The target is the thiosulfate sulfurtransferase GlpE.

Target sequence: MIRKQEITTFEFPEGAVIWDVRDTKAYTEAHVKGAVNRPIAEITSDSLTQVAADQPIYILCGGGSKAPRAAELLDGFDASREYVVLMGGTRAARDAGLPLEQGA

Starting nanobody binder, numbered sequentially along the chain: QVKLEESGGGLVQAGGSLRLSCAASGRTFSINAMGWFRQTPGKERELVAAIYIKYDFTHYADSVKGRFTISRDNAKSTVYLQMNSLKPEDTAVYYCAAKGLFRGFAYWGPGTQVTVSS

Every structure and binding outcome here comes from computation rather than experiment.

## Design 1

The binder's CDR2 residue Y52 rests against target E72 and L73, and its Y55 against target P68, R69 and E72. In CDR3, R103 grazes target D75. Do Y52N, Y55I and R103P make the binder stick better?

Prediction: No, they make binding worse. No reliable complex emerges. Losing two aromatic rings may leave this target helix poorly covered, and the starting design stays.

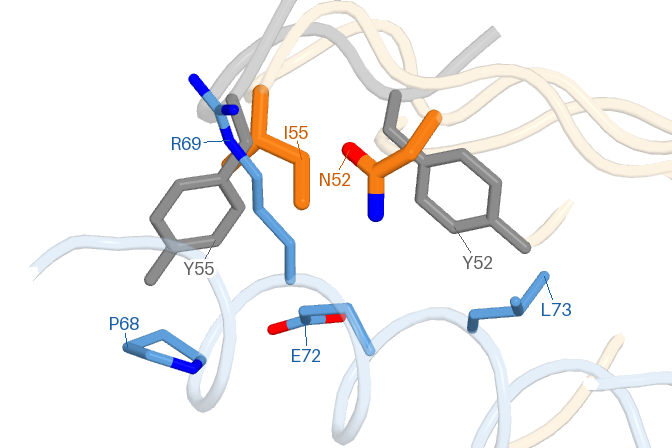
Y52N and Y55I near target P68, R69, E72 and L73, with old side chains gray, new ones orange and target residues blue. In every panel, a dashed line is a polar contact in that particular model; the text goes by what most predictions agree on, which may be fewer bonds.

## Design 2

Would N32Y, Y52R and F57M give a stronger or weaker candidate? Binder N32, in CDR1, brushes target E72, Y52 covers target E72 and L73, and CDR2's F57 lies against target R69.

Prediction: Weaker, it seems. The binder has no convincing placement. Arginine could pair with the glutamate, but probably suits the neighboring leucine poorly.

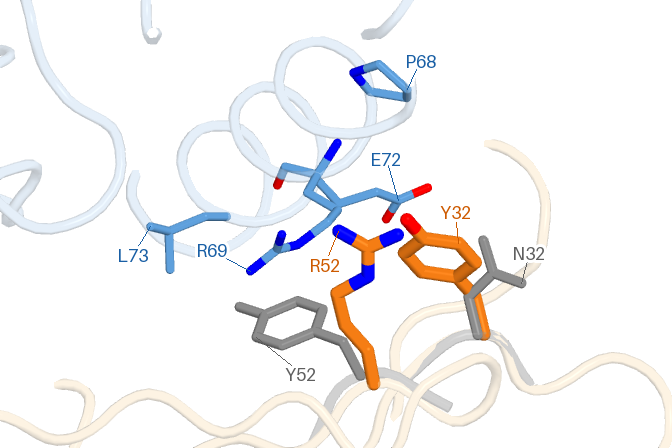
Y52R and N32Y, overlaid on the earlier pose, near target P68, R69, E72 and L73.

## Design 3

Binder R103 skims target D75, while the backbone of G104 hydrogen-bonds to it. Do R103Y and G104S weaken or strengthen binding?

Prediction: They weaken it. The docking becomes uncertain. Tyrosine removes a positive charge near the aspartate, and serine may restrict a backbone shape that glycine allows.

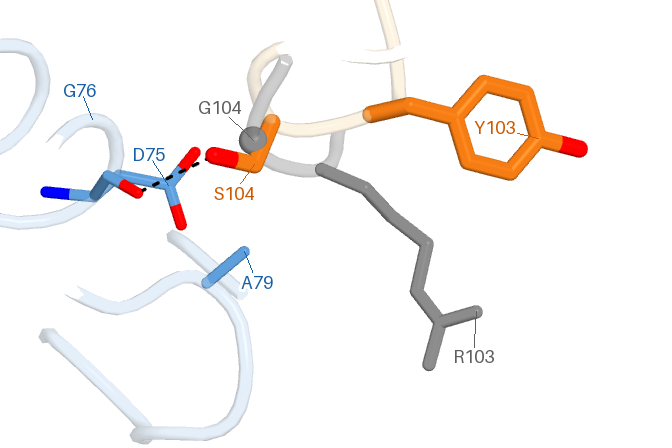
R103Y and G104S near target D75, G76 and A79.

## Design 4

Binder Y55 lies on target P68, R69 and E72, while CDR3's G100 makes no lasting contact. Do Y55F and G100D help the binder hold on?

Prediction: No, binding worsens. No trustworthy pose is found. The tyrosine hydroxyl may matter, or the added negative charge may be unwelcome near target E72 and D75.

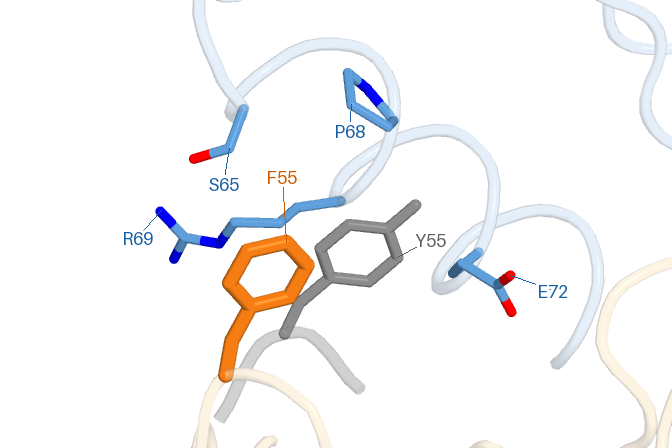
Y55F, overlaid on the earlier pose, near target S65, P68, R69 and E72.

## Design 5

Is the N32Q, Y52M variant a stronger or weaker candidate? Binder N32 only just reaches target E72, while Y52 sits against both target E72 and L73.

Prediction: Weaker, it appears. The binding position is unresolved. Methionine is hydrophobic, but its flexible chain may be a poor substitute for a flat ring.

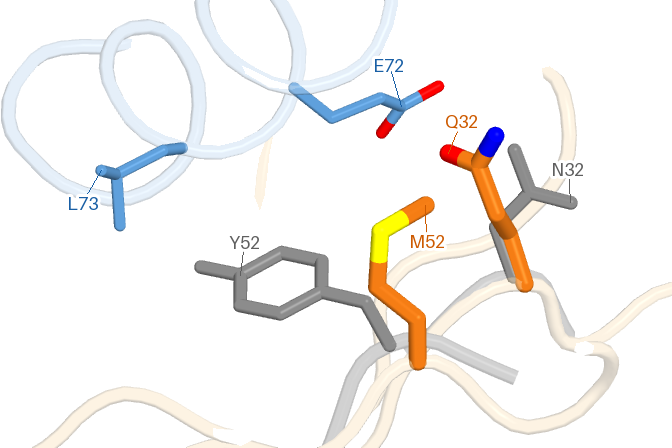
Y52M and N32Q, overlaid on the earlier pose, near target E72 and L73.

## Design 6

Binder Y52 covers target E72 and L73. In CDR3, L101 lightly touches target E72, and R103 target D75. Do Y52Q, L101E and R103S weaken or strengthen binding?

Prediction: They weaken it. The complex cannot be placed reliably. Besides removing a ring, these replacements make CDR3 more negative beside two acidic target residues, which could cause repulsion.

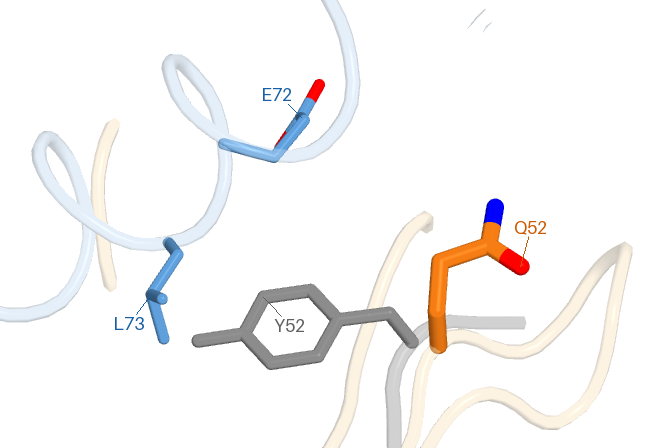
Y52Q, overlaid on the earlier pose, near target E72 and L73.

## Design 7

Binder Y52 and Y55 together cover target P68, R69, E72 and L73. Do Y52T and Y55D improve the binder's grip?

Prediction: No, they loosen it. No dependable pose remains. Aspartate might attract target R69, but it would also sit near target E72, and neither short side chain offers a tyrosine's surface.

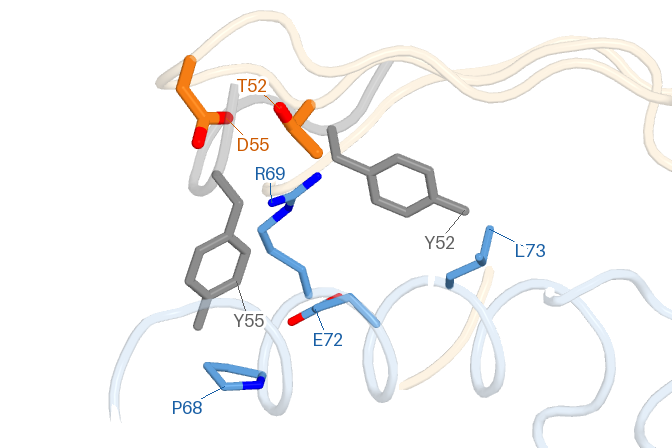
Y55D and Y52T, overlaid on the earlier pose, near target P68, R69, E72 and L73.

## Design 8

Would N32R and Y52S make a stronger or weaker candidate? Binder N32 sits at the fringe of target E72, and Y52 presses on target E72 and L73.

Prediction: Weaker, it seems. The placement is again doubtful. Any attraction between arginine and glutamate apparently cannot offset the lost ring. The starting design remains the best design so far.

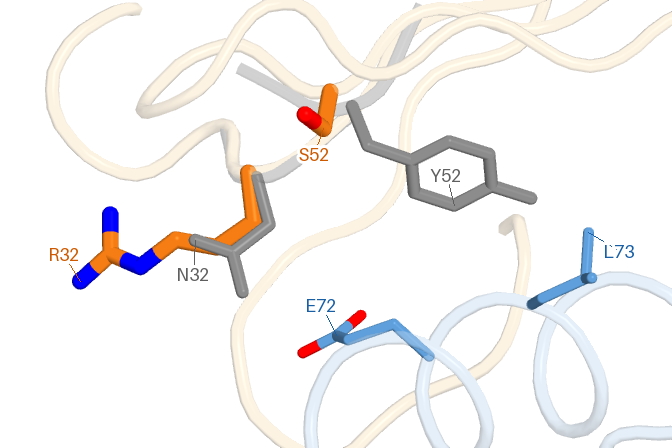
Y52S and N32R, overlaid on the earlier pose, near target E72 and L73.

## Design 9

Binder I53, in CDR2, has no stable contact, and F102, in CDR3, grazes target M1 and I2. Do I53W and F102G weaken or strengthen binding?

Prediction: They strengthen it greatly, and both are carried forward. Neither new residue holds a steady contact. Elsewhere, binder K54 gains a salt bridge to target E72, Y55 a backbone hydrogen bond to target R69, and R103 contact with target M1. Binder K99 stops packing against target D75. The effect seems indirect, perhaps through loop shape, and neither replacement can be credited alone.

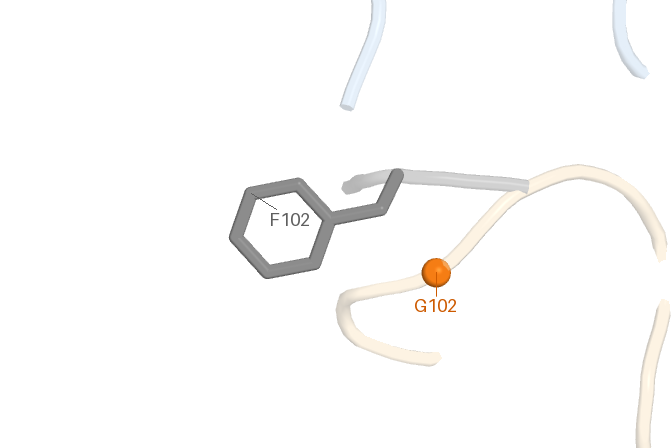
F102G, with no target residue close enough to be drawn.

## Design 10

Binder Y55 now both covers target P68, R69 and E72 and makes that backbone bond. R103 touches target M1, D75 and A79, salt-bridges to D75 and hydrogen-bonds to the backbones of target A79 and R81. Do Y55K and R103Y make the binder stick better?

Prediction: No, binding is far worse, with no credible pose. Tyrosine cannot keep the salt bridge, and lysine trades a ring for a positive charge near target R69. Design 9 stays.

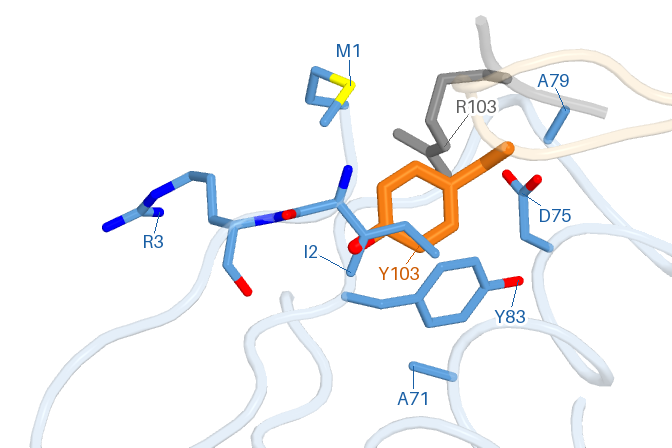
R103Y, overlaid on the earlier pose, near target M1, I2, D75 and A79.

## Design 11

Would Y52F, F57Y and L101Y give a stronger or weaker candidate? Binder Y52 meets target E72 and L73, F57 meets target R69 and L73, and L101 has no consistent partner.

Prediction: Stronger, it seems, and this becomes the best design so far. F52 keeps the same contacts, suggesting that the ring matters more than the hydroxyl. Y57 touches target I40 and R69, while Y101 makes no steady contact.

Binder D56 gains a backbone hydrogen bond to target R69, and K99 packs against target D75 and G76. The binder's K54 salt bridge goes, as do the contacts of its H59 with target F77 and its R103 with target M1. These mixed shifts do not single out a cause.

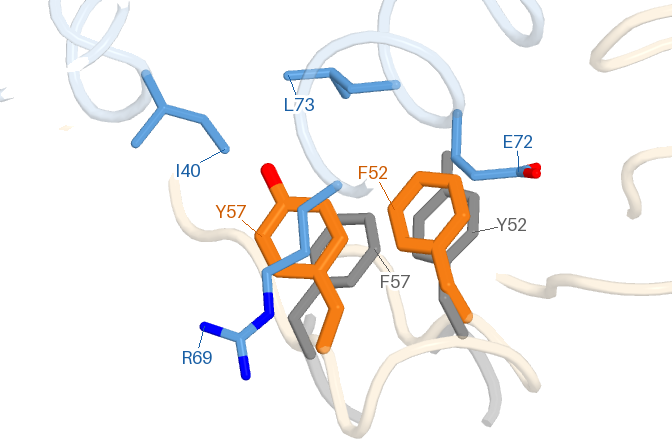
F57Y and Y52F near target I40, R69, E72 and L73.

## Design 12

Binder K99, in CDR3, salt-bridges to target E72 and D75 and lies against target D75 and G76. Y101 has no lasting contact. Do K99A and Y101E weaken or strengthen binding?

Prediction: They weaken it sharply. No reliable pose survives. Removing both salt bridges while adding a negative charge probably suits this acidic patch badly.

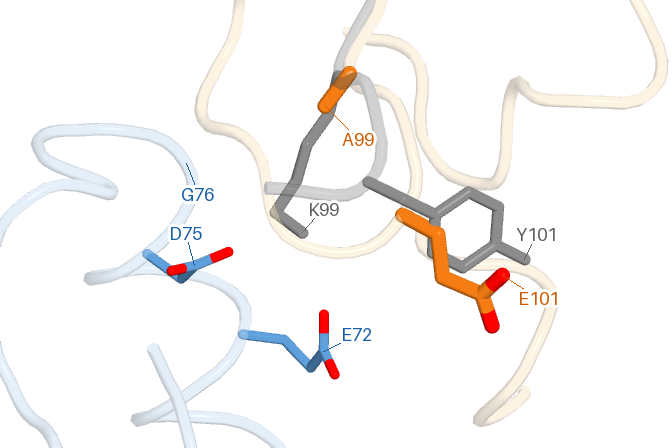
K99A and Y101E, overlaid on the earlier pose, near target E72, D75 and G76.

## Design 13

Binder K99 pairs with target E72 and D75, while G104 now only brushes target D75, G76 and A79. Do K99R and G104I help the binder hold on?

Prediction: No, binding is much worse, and the docking is uncertain. Arginine keeps the charge, so its shape may be at fault, or isoleucine may crowd the space glycine leaves.

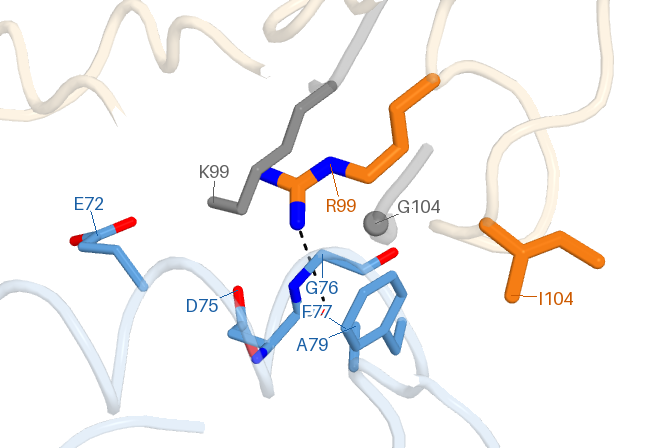
K99R and G104I near target E72, D75, G76, F77 and A79.

## Design 14

Is the D56L, R103Y variant a stronger or weaker candidate? Binder D56, in CDR2, has a backbone hydrogen bond to target R69, and R103 now just grazes target A79.

Prediction: Far weaker, it appears, with no convincing placement. These light contacts do not explain so large a drop, though both lost charges could have complemented the target. Design 11 stays.

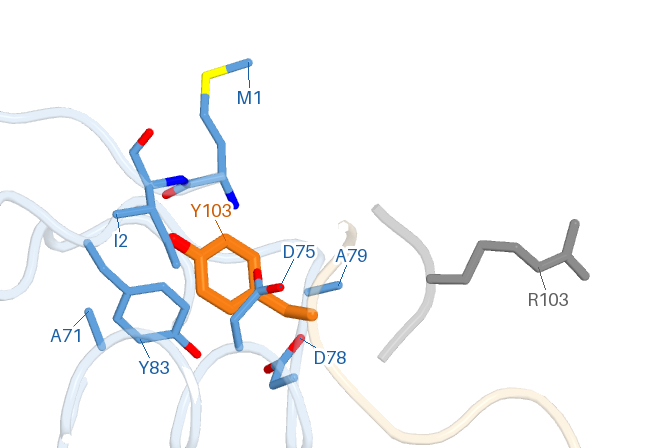
R103Y, overlaid on the earlier pose, near target M1, D75, D78 and A79.

## Design 15

Binder Y57 rests on target I40 and R69, while G100 has no stable contact. Do Y57F and G100I weaken or strengthen binding?

Prediction: They strengthen it, and both are kept. The restored F57 lies against target R69 and E72, while I100 makes no steady contact. Binder K54 packs against target E72 and regains its salt bridge, H59 hydrogen-bonds to the backbone of target I43, and D56 loses its bond. Isoleucine may stiffen CDR3, but its effect cannot be separated from that of Y57F.

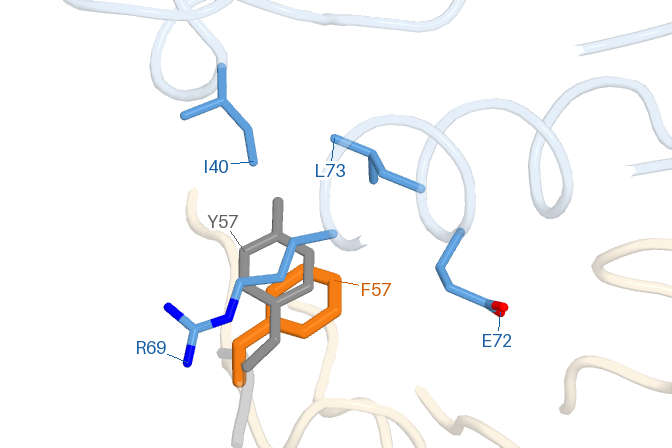
Y57F near target I40, R69, E72 and L73.

## Design 16

Binder F52 covers target E72 and L73, and K54 leans on and salt-bridges to target E72. Do F52R and K54T improve the binder's grip?

Prediction: No, they loosen it greatly. No trustworthy complex results. Moving the positive charge to position 52 apparently cannot replace the ring and lysine together.

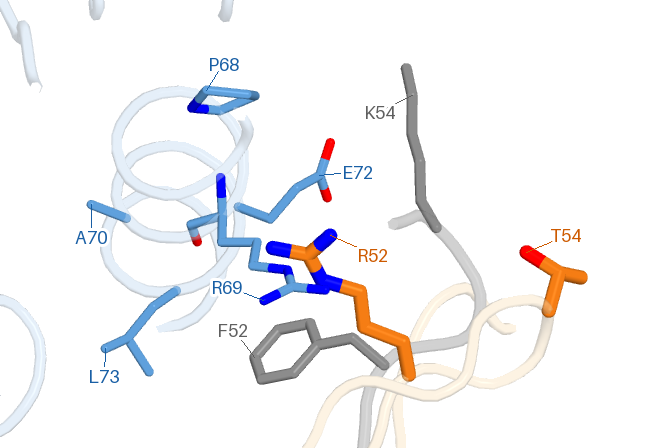
F52R and K54T, overlaid on the earlier pose, near target R69, E72 and L73.

## Design 17

Would F52Y, K54S and G102F give a stronger or weaker candidate? Binder F52 meets target E72 and L73, K54 pairs with target E72, and G102 skims target A79.

Prediction: Much weaker, it seems, with the pose unresolved. Two replacements restore starting residues, while serine cannot form the salt bridge. That loss, renewed bulk at position 102, or both may be responsible.

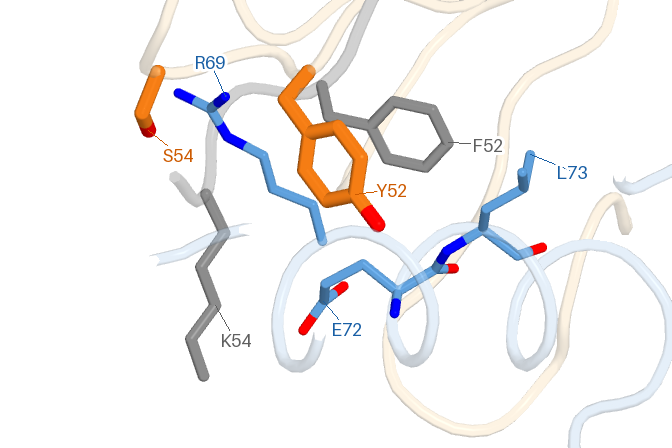
F52Y and K54S, overlaid on the earlier pose, near target R69, E72 and L73.

## What the predictions favor

Design 15 is the best overall, with a confidently modelled interface and far better predicted binding than the start. It carries Y52F, I53W, G100I, L101Y and F102G.

Final sequence: QVKLEESGGGLVQAGGSLRLSCAASGRTFSINAMGWFRQTPGKERELVAAIFWKYDFTHYADSVKGRFTISRDNAKSTVYLQMNSLKPEDTAVYYCAAKIYGRGFAYWGPGTQVTVSS

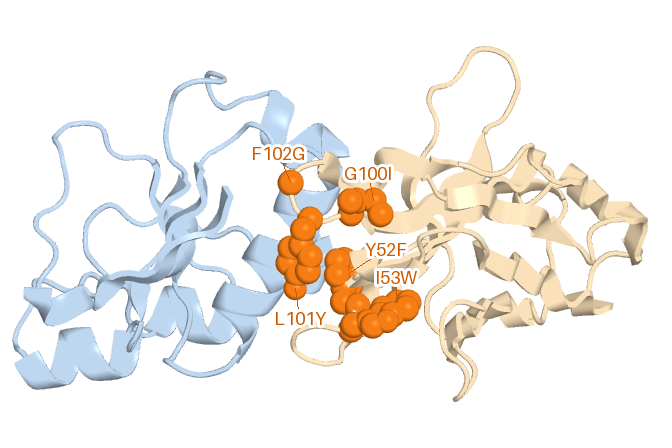
The final complex, with the target pale blue, the binder pale orange and side chains that differ from the start as orange spheres.

The predictions favor aromatic rings along the target's helical face from P68 to F77. Binder F52 covers target E72 and L73, F57 meets target R69 and E72, and Y55 lies over target P68, R69 and E72 while hydrogen-bonding to target K4 and R69. The binder's framework F37 and L47 offer hydrophobic surface to target F77, and its F105 contacts target G76, including a bond between their backbones.

Positive charge is favored opposite the acids: binder K54 pairs with target E72, and K99 with both E72 and D75. Binder H59 and K65 add hydrogen bonds to the backbones of target I43 and A41, respectively.

The predictions argue against non-aromatic residues at binder position 52, added acids in CDR3, and replacing binder K54, Y55, K99, R103 or G104. Binder W53 and G102 appear worth keeping despite little direct contact. Because every design combines replacements, these preferences remain inferences about individual positions.